# Mutating a nanobody against a Sphingobacterium DUF45 protein

The target is a DUF45 domain-containing protein from Sphingobacterium, possibly represented here by a single domain. The binder is a 125-residue nanobody.

Target sequence: MYLEIEGKNYVIHLKTDIDTIYMRKVENDIVHLNVPALFPQENLIHYIQKELPKVIRKKSKKLVFEVYELNIFGRNYPIKLEVDETSYLKNNILYTHPKFLSTKSSIEKLKDSLLLNFLNDSMSMLEEELNIILPEINLKNLKTKYSSICHNKQHITYAKALKEKSKDFITYVVILTVGKFLRYSEDQIYFLLNKHVSDWRHCERIYKYEQQ

Starting nanobody: QVQLVESGGGSVQAGGSLRLSCAASGSISGIKIVGWFRQAPGKEREGVAALRPSKGKTYYADSVKGRFTVSLDNAKNTVYLQMNSLKPEDTALYYCAASELLFILRYYEGDYIYWGQGTQVTVSA

Structure prediction before any mutation:
């Protein structure tokens, strides 16, 4: 829902799982608000006119670009700012330094870093499971695939688009990719999927639909 | 060719520490994985730790996890094995080995092309 109030622009995100209004992000002078789905509209306009300016003054003297949650792995994570220049997910919260949230480009790099960490963790899980050392991985913009195997150099590439998919789907893709790399049978791949991805058949339906 | 020279072995009492070094020389740019192996008297040689130098990724056998640490000094072309909380069962001849392969069976000796001569570690009760 899009609102213009006193020359300022607002985007309203209705949510069924919250009980208070809070800022989602500020982008190009547009304030994005998360609002409880049953919150009365006239009370919302009052909040924007009377209460929100007080909240904005306390948070920043310049309202150029701020982000208060991150969408990654098919979920929204509230952000807690850290003094250290590190970023991690813990207890459904993203902990990160403000510098990684300063621009749209820095946020995409943050998402790529979080994806790469998750992919490396998934690869390490298989290395321990199978007692092997797998090749290094990288991320690229792949147009039609979620992964690619470079046969001549034995490299594995994953698509940056995976950052938009659930962790289960990413793990499903990793197991398929490593299985193909190792030339595993379907039964060997299903054994790993049954062990590590509780609803892998759902992931498989999505994967096959998108690969057509 | 690649030459590997281990050093830093010796005798120590149980609970003590030692640091082994593996100095690499020659045409080392092709090395993708470095492993540490050990052979106790009357036993087969076994892998204890490995390292992928390019990313510093480390791997450990269950028997040494939490006690041994592998590290790399790129400037000296040297891999270290820091061994803490040593036990008498850690007594062995320790070997450094290297592979040019990007993918290996972690502690399969056949995947390691270059081998050092070994350094003795003795842990007394």
């Amino acid at each position: 829902m899009y609102l213009e109030i006193e020359g300022k622009n607002y985007v309203i995100h209705l949510k069924t799982d919250i009980d208070t209004i809070y800022m989602r992000k500020v982008e190009n002078d547009i304030v994005h608000l998360n609002v409880p789905a049953l919150f009365p509209q006239e009370n919302l306009i009052h909040y924007i006119q009377k209460e929100l300016p007080k909240v904005i003054r306390k948070k920043s003297k310049k309202l150029v670009f701020e982000v208060y949650e991150l969408n990654i792995f098919g979920r929204n994570y509230p952000i807690k700012l850290e003094v250290d220049e590190t970023s991690y997910l813990k207890n459904n919260i993203l902990y990160t330094h403000p510098k990684f949230l300063s621009t749209k480009s820095s946020i995409e790099k943050l998402k790529d870093s979080l994806l790469l960490n998750f992919l490396n963790d998934s690869m390490s899980m298989l290395e321990e499971e199978l007692n092997i050392i797998l090749p290094e991985i990288n991320l690229k913009n792949l147009k039609t695939k979620y992964s690619s195997i470079c046969h001549n150099k034995q490299h594995i590439t994953y698509a940056k688009a995976l950052k938009e998919k659930s962790k289960d789907f990413i793990t499903y893709v990793v197991i398929l990719t490593v299985g193909k790399f190792l030339r595993y049978s379907e039964d060997q791949i299903y054994f790993l999927l049954n062990k590590h991805v509780s609803d892998w058949r759902h992931c498989e339906r999505i994967y096959k639909y998108e690969q057509q | 060719q690649v030459q590997l020279v281990e050093s830093g072995g010796g005798s120590v009492q149980a609970g003590g520490s030692l640091r082994l070094s593996c100095a690499a020389s020659g045409s080392i740019s092709g090395i993708k994985i470095v492993g540490w192996f050990r052979q106790a008297p009357g036993k087969e040689r076994e892998g204890v730790a490995a390292l992928r130098p390019s990313k510093g990724k480390t791997y450990y056998a269950d028997s040494v996890k939490g006690r041994f640490t592998v590290s790399l000094d790129n400037a000296k072309n040297t891999v270290y094995l820091q061994m803490n909380s040593l036990k008498p069962e850690d007594t062995a001849l320790y070997y450094c080995a290297a592979s040019e392969l990007l993918f290996i069976l972690r502690y399969y000796e056949g995947d390691y092309i270059y081998w050092g001569q070994g350094t003795q570690v003795t842990v007394s009760a």

The site centers on a target loop from N131 to E136, which includes the hydrophobic I132, I133, L134 and P135. Around it lie the helical residues S124, E127, E128, F181 and L182, and the segment K153 to H155. Residues are numbered sequentially along each chain, not by an antibody scheme.

All structures and effects on binding described here come from computation, not experiment. Each mutant is built on the best design so far, the current lead, and compared with it.

## K55N

The binder's K55, in CDR2, lies against the target's E136. The computed result for K55N is tighter binding. Asparagine touches the same glutamate, so the contacts do not explain the gain. This mutant becomes the current lead.

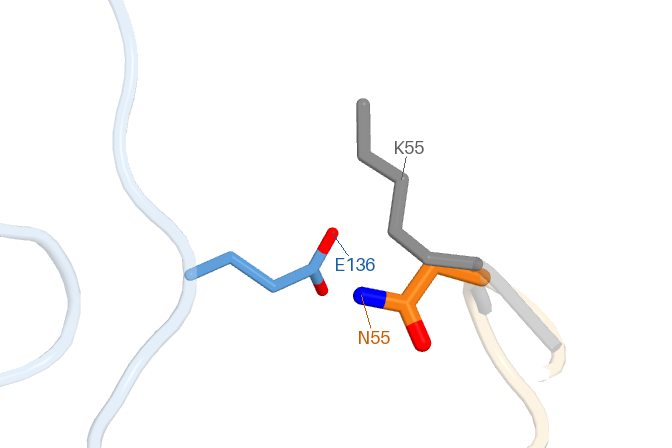
K55N beside the target's E136, with the old side chain in gray, the new one in orange and target residues in blue. Only one of the repeated predictions is pictured each time, with dashes for its possible hydrogen bonds; only those that persist from model to model count as bonds in the text.

## F103I

In CDR3, the binder's F103 rests on a hydrophobic patch formed by the target's I132, L134, P135, F181 and L182. F103I is predicted to weaken binding. Isoleucine loses I132 and L134, and although the binder's L102 now reaches P135, its R52 leaves E136. The smaller, branched side chain probably cannot span the patch. F103 stays.

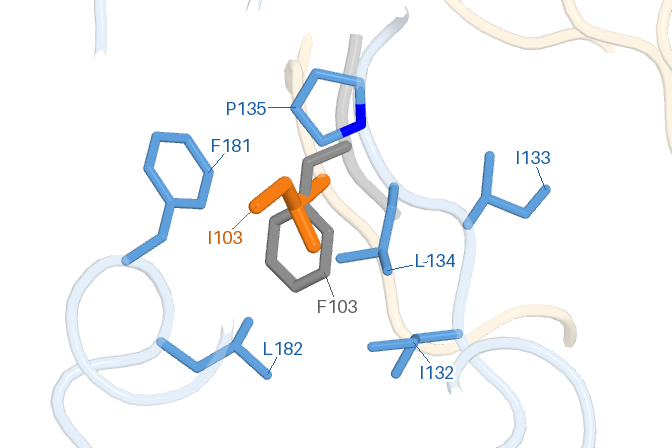
F103I with target residues I132 to P135, F181 and L182.

## F103N

The same phenylalanine, with its broad hydrophobic footprint, now becomes asparagine. In the model, this mutant underperforms the current lead and is dropped. Only the contact with the target's F181 survives, as might be expected of a small polar amide facing a nonpolar surface.

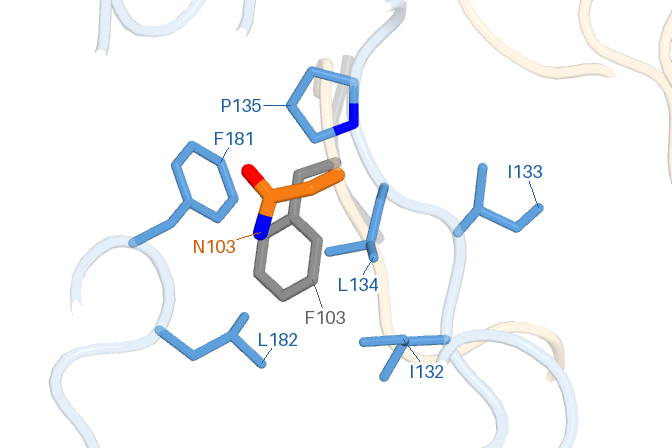
F103N with target residues I132 to P135, F181 and L182.

## R52K

The binder's R52, in CDR2, hydrogen-bonds to the target's L134 backbone and leans against E136. Under R52K, predicted affinity goes down. Lysine keeps the hydrogen bond but trades E136 for I133, while the binder's F103 loses L134 and P135. Positive charge alone seems insufficient, and arginine's reach and flat guanidinium group may help seat the interface. R52 is retained.

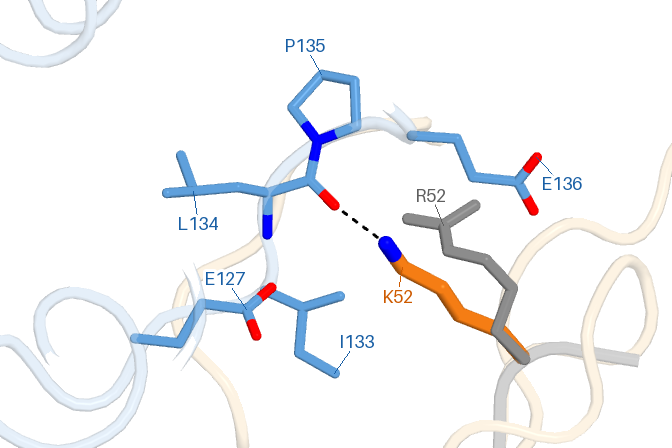
R52K with target residues E127 and I133 to E136.

## L102N

The binder's L102, in CDR3, sits against the target's Q154. Between L102N and the current lead, the computed advantage goes to the mutant. N102 hydrogen-bonds to the K153 backbone, and the backbones of both N102 and F103 bond to Q154. This polar edge of the site apparently rewards hydrogen bonding over nonpolar contact. The mutation is carried forward.

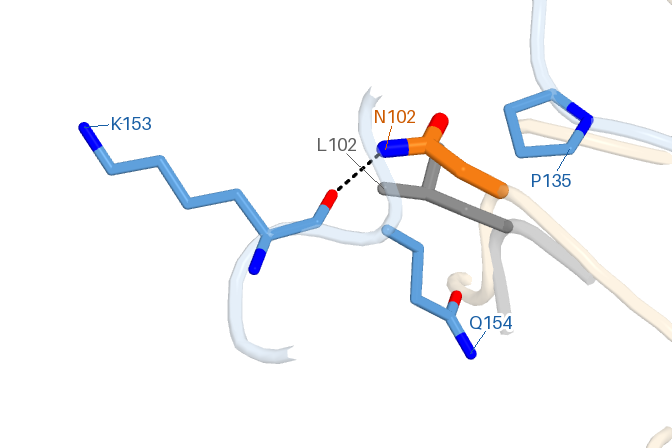
L102N with target residues P135, K153 and Q154.

## L105Y and E109D

In CDR3, the binder's L105 only grazes the target's N131 and I132, and E109 makes no lasting contact. Together, the mutations leave predicted binding about the same. Y105 settles against I132, while D109 remains unengaged. The added contact brings no evident net benefit, and neither mutation is kept.

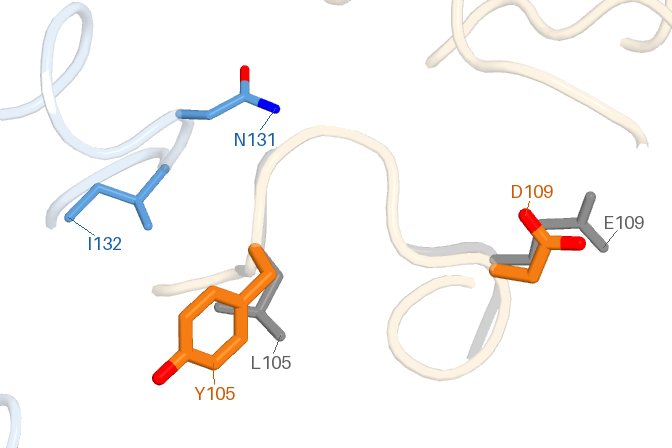
L105Y and E109D with target residues N131 and I132.

## L101F

The binder's L101, also in CDR3, brushes the target's Q154. Computed binding is essentially unaltered by L101F. The ring makes equally marginal contact, suggesting that extra hydrophobic bulk finds little to engage here. The current lead stands.

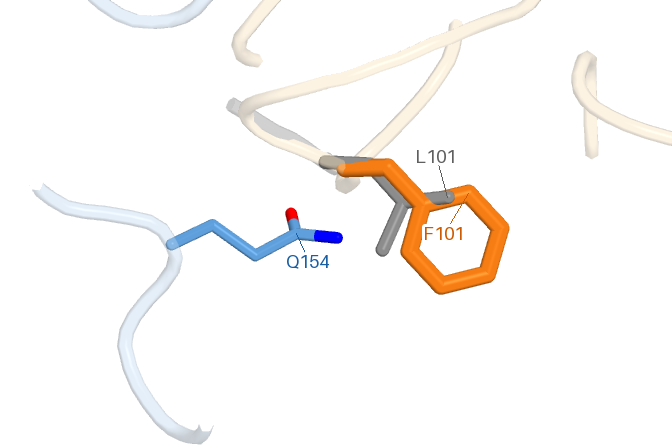
L101F beside the target's Q154.

## R106P

The binder's R106, in CDR3, hydrogen-bonds to the target's E127 and I132 backbones, forms a salt bridge with E128 and pairs backbone to backbone with N131. It also lies along N131, I132 and I133. R106P is predicted to weaken binding and is discarded.

Proline still touches that stretch, but all the polar bonds vanish, probably because it has neither a guanidinium group nor a backbone NH to donate them. The binder's Y107 moves against N131, and its F103 loses L134.

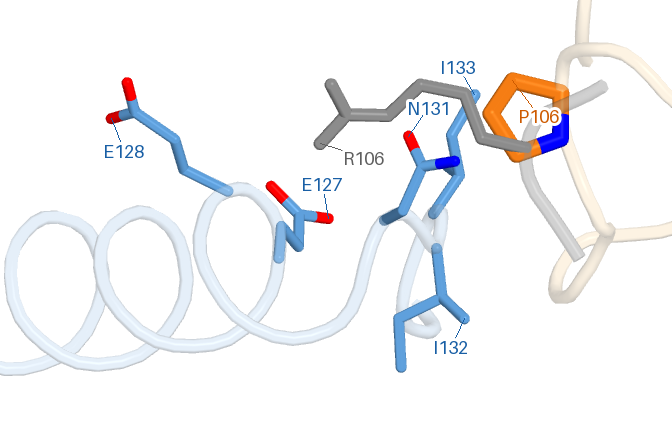
R106P with target residues E127, E128 and N131 to I133.

## R52N and F103L

The binder's R52 holds the target's L134 backbone and touches E136, while F103 covers the hydrophobic patch and bonds to Q154. The double mutant falls far behind the current lead in the model and is not kept.

N52 scarcely reaches E136, and L103 loses L134, P135 and Q154. The binder's N102 exchanges its bonds to K153 and Q154 for one to the target's N152 backbone. Both shorter side chains may contribute, but their shares cannot be separated.

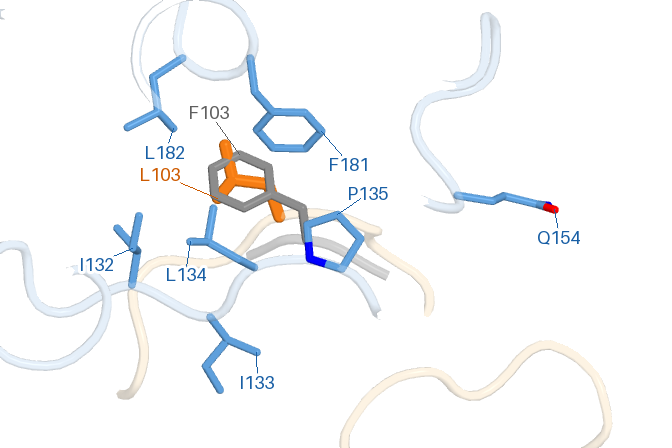
F103L with target residues I132 to P135, Q154, F181 and L182.

## N102T and R106E

The binder's N102 bonds to the target's K153 and Q154, and R106 ties together E127, E128 and the central loop. With both mutated, predicted affinity drops, so the current lead stays.

T102 bonds to Q154 but loses K153, and E106 makes no stable contact. The binder's Y59 lets go of E127, and its I33 of I133, although K57 and Y59 pick up other contacts. Repulsion between E106 and the target's glutamates is a plausible cause, though N102T may also matter.

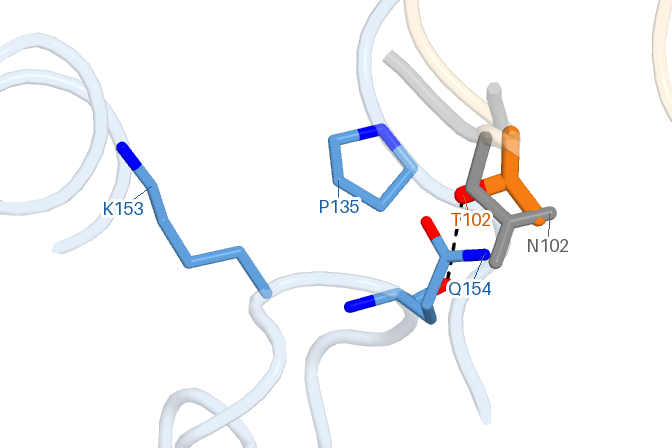
N102T with target residues P135, K153 and Q154.

## Y107T

The binder's Y107, in CDR3, makes only glancing contact with the target's N131. The computed comparison with Y107T favors the current lead, which is retained. Threonine touches N131 just as lightly, so the contacts leave the loss unexplained. A large ring might support the shape of CDR3.

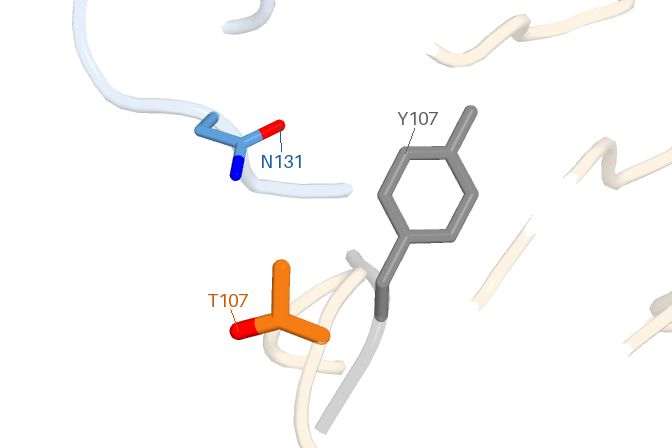
Y107T beside the target's N131.

## S54K and F103L

The binder's S54, in CDR2, hydrogen-bonds to the target's E136, and F103 spans the hydrophobic patch. This pair greatly impairs predicted binding and is dropped. K54 forms a salt bridge with E136, while L103 loses I132 and P135. Poorer coverage of the patch would fit the earlier F103 mutants, but a cost from lysine cannot be excluded.

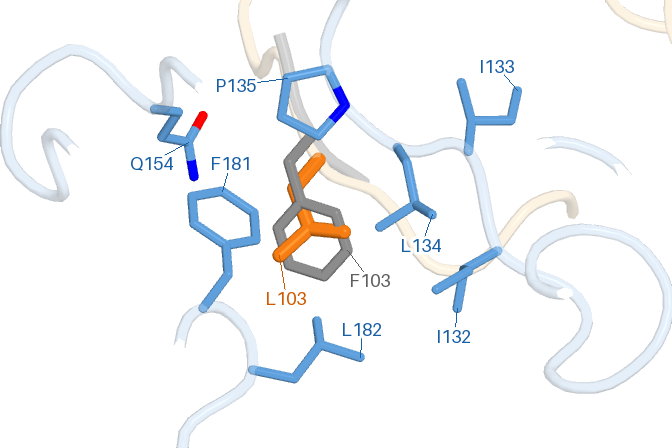
F103L with target residues I132 to P135, Q154, F181 and L182.

## I33S and F103Y

The binder's I33, in CDR1, rests on the target's I133, and F103 on the neighboring patch. Computed binding for the double mutant is much weaker, and it is set aside.

S33 hardly reaches I133, and Y103 keeps only F181 and L182. The backbone bonds from binder positions 102 and 103 to Q154 disappear, though R52 gains a salt bridge with E127. Either added hydroxyl could be poorly suited to these nonpolar surfaces.

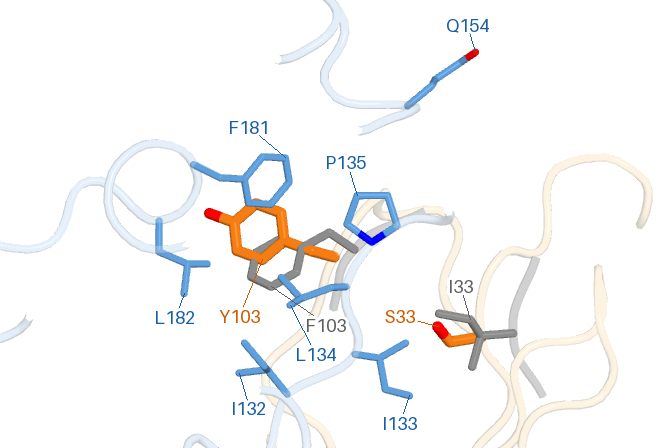
F103Y and I33S with target residues I132 to P135, Q154, F181 and L182.

## L105Y and Y107W

The binder's L105 skims the target's N131 and I132, and Y107 skims N131. This pair is predicted to strengthen binding, and the mutant becomes the current lead.

Y105 again lies against I132, while W107 remains at the margin of N131. Since L105Y gave no net gain alongside E109D, tryptophan may be helping, perhaps by supporting CDR3. Neither mutation is tested alone, however, so the credit belongs to the pair.

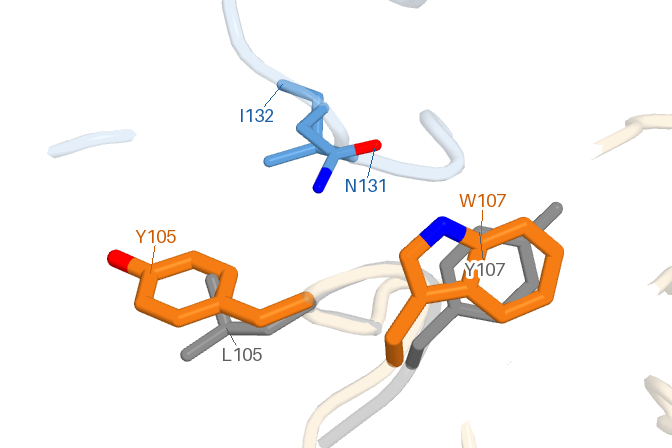
L105Y and Y107W with target residues N131 and I132.

## Y105K and R106Y

The binder's Y105 contacts the target's I132, next to the polar network of R106. The modelled mutant performs far below the current lead and is discarded.

K105 only brushes N131 and I132. Y106 preserves the backbone pairing and the contacts along the loop, but loses the E128 salt bridge and the bonds to the E127 and I132 backbones. A new salt bridge from the binder's R52 to E136 evidently does not compensate. Either mutation, or both, may be responsible.

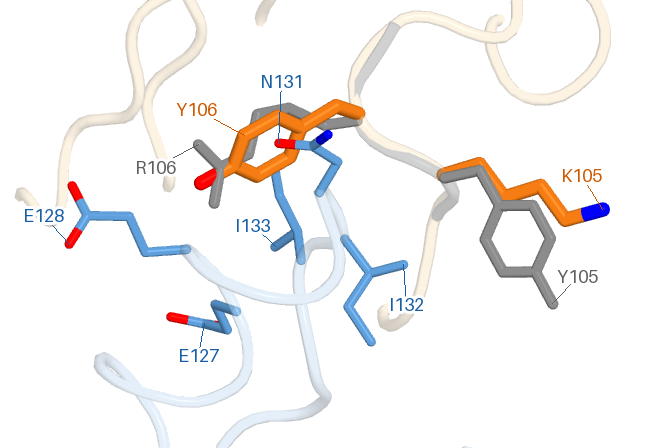
R106Y and Y105K with target residues E127, E128 and N131 to I133.

## I104A and W107Y

The binder's I104, in CDR3, meets the target's I133 through both its side chain and a backbone hydrogen bond, while W107 grazes N131. Under these mutations, predicted affinity falls, and neither is kept. A104 retains the bond but loses the side-chain contact, and Y107 lies more firmly against N131. Uncovering I133 is a likely cost, though removing tryptophan may add to it.

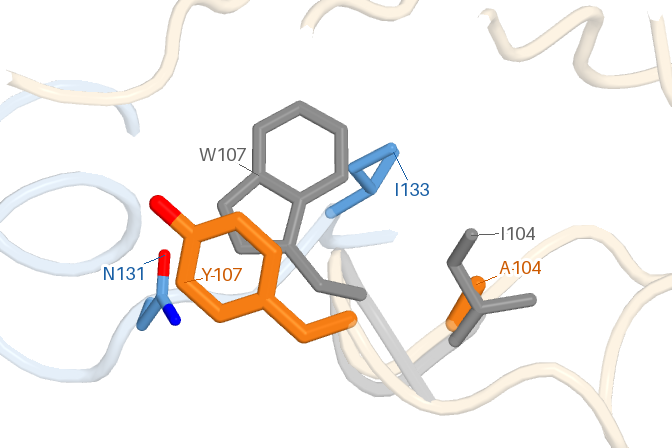
I104A and W107Y with target residues N131 and I133.

## R52Y

The binder's R52 bonds to the target's L134 backbone and touches E136. Against R52Y, the current lead holds a large computed advantage and remains in place.

Tyrosine contacts I133 and E136 but makes no bond to L134. The binder's N102 also loses its bonds to K153 and Q154, and F103 loses P135. As with lysine, replacing this arginine appears to disturb how CDR3 sits.

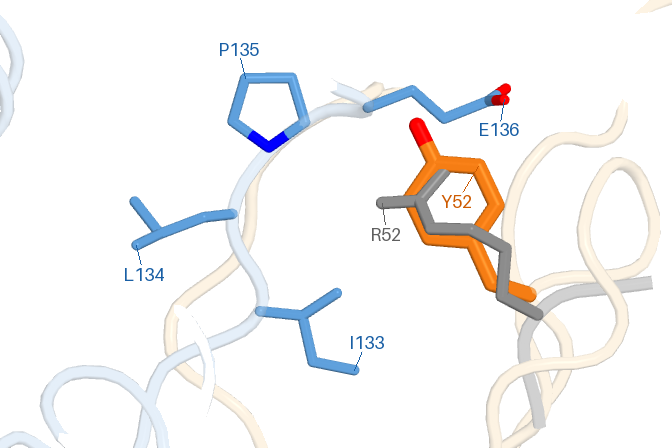
R52Y with target residues I133 to E136.

## The final design

The best design overall carries K55N, L102N, L105Y and Y107W. It is predicted to bind far better than the starting nanobody, and its interface is modelled with confidence.

Final nanobody: QVQLVESGGGSVQAGGSLRLSCAASGSISGIKIVGWFRQAPGKEREGVAALRPSNGKTYYADSVKGRFTVSLDNAKNTVYLQMNSLKPEDTALYYCAASELNFIYRWYEGDYIYWGQGTQVTVSA

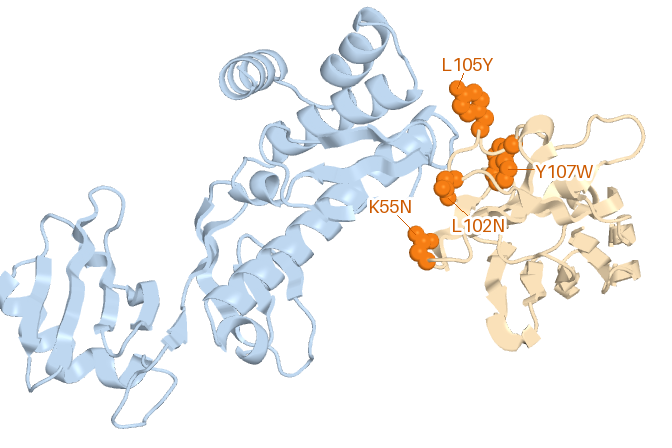
The final complex, with the target in pale blue, the binder in pale orange and side chains that differ from the start as orange spheres.

## What this target wants from a binder

The predictions favor a hydrophobic center with polar anchors around it. Phenylalanine at binder position 103 covers the target's I132, L134, P135, F181 and L182 more fully than any replacement tried. The binder's I33 and I104 cover I133, although their importance is inferred only from double mutants.

Arginine is favored at binder position 52, where it reaches the L134 backbone, and at 106, where it engages E128 and nearby backbone groups. At 102, asparagine suits the polar edge at K153 and Q154. The binder's S54, K57, Y59 and K65 supply further polar contacts with E136, S124, E127 and E128, though none is tested alone. The models also favor tyrosine at 105 paired with tryptophan at 107, and asparagine over lysine at 55, for reasons the contacts explain poorly.

The predictions argue against smaller or more polar residues at binder position 103, replacing either arginine, and shrinking 107 to threonine. A new salt bridge is no guarantee of improvement: several mutants gain one while losing contacts elsewhere, and are predicted to bind far more weakly.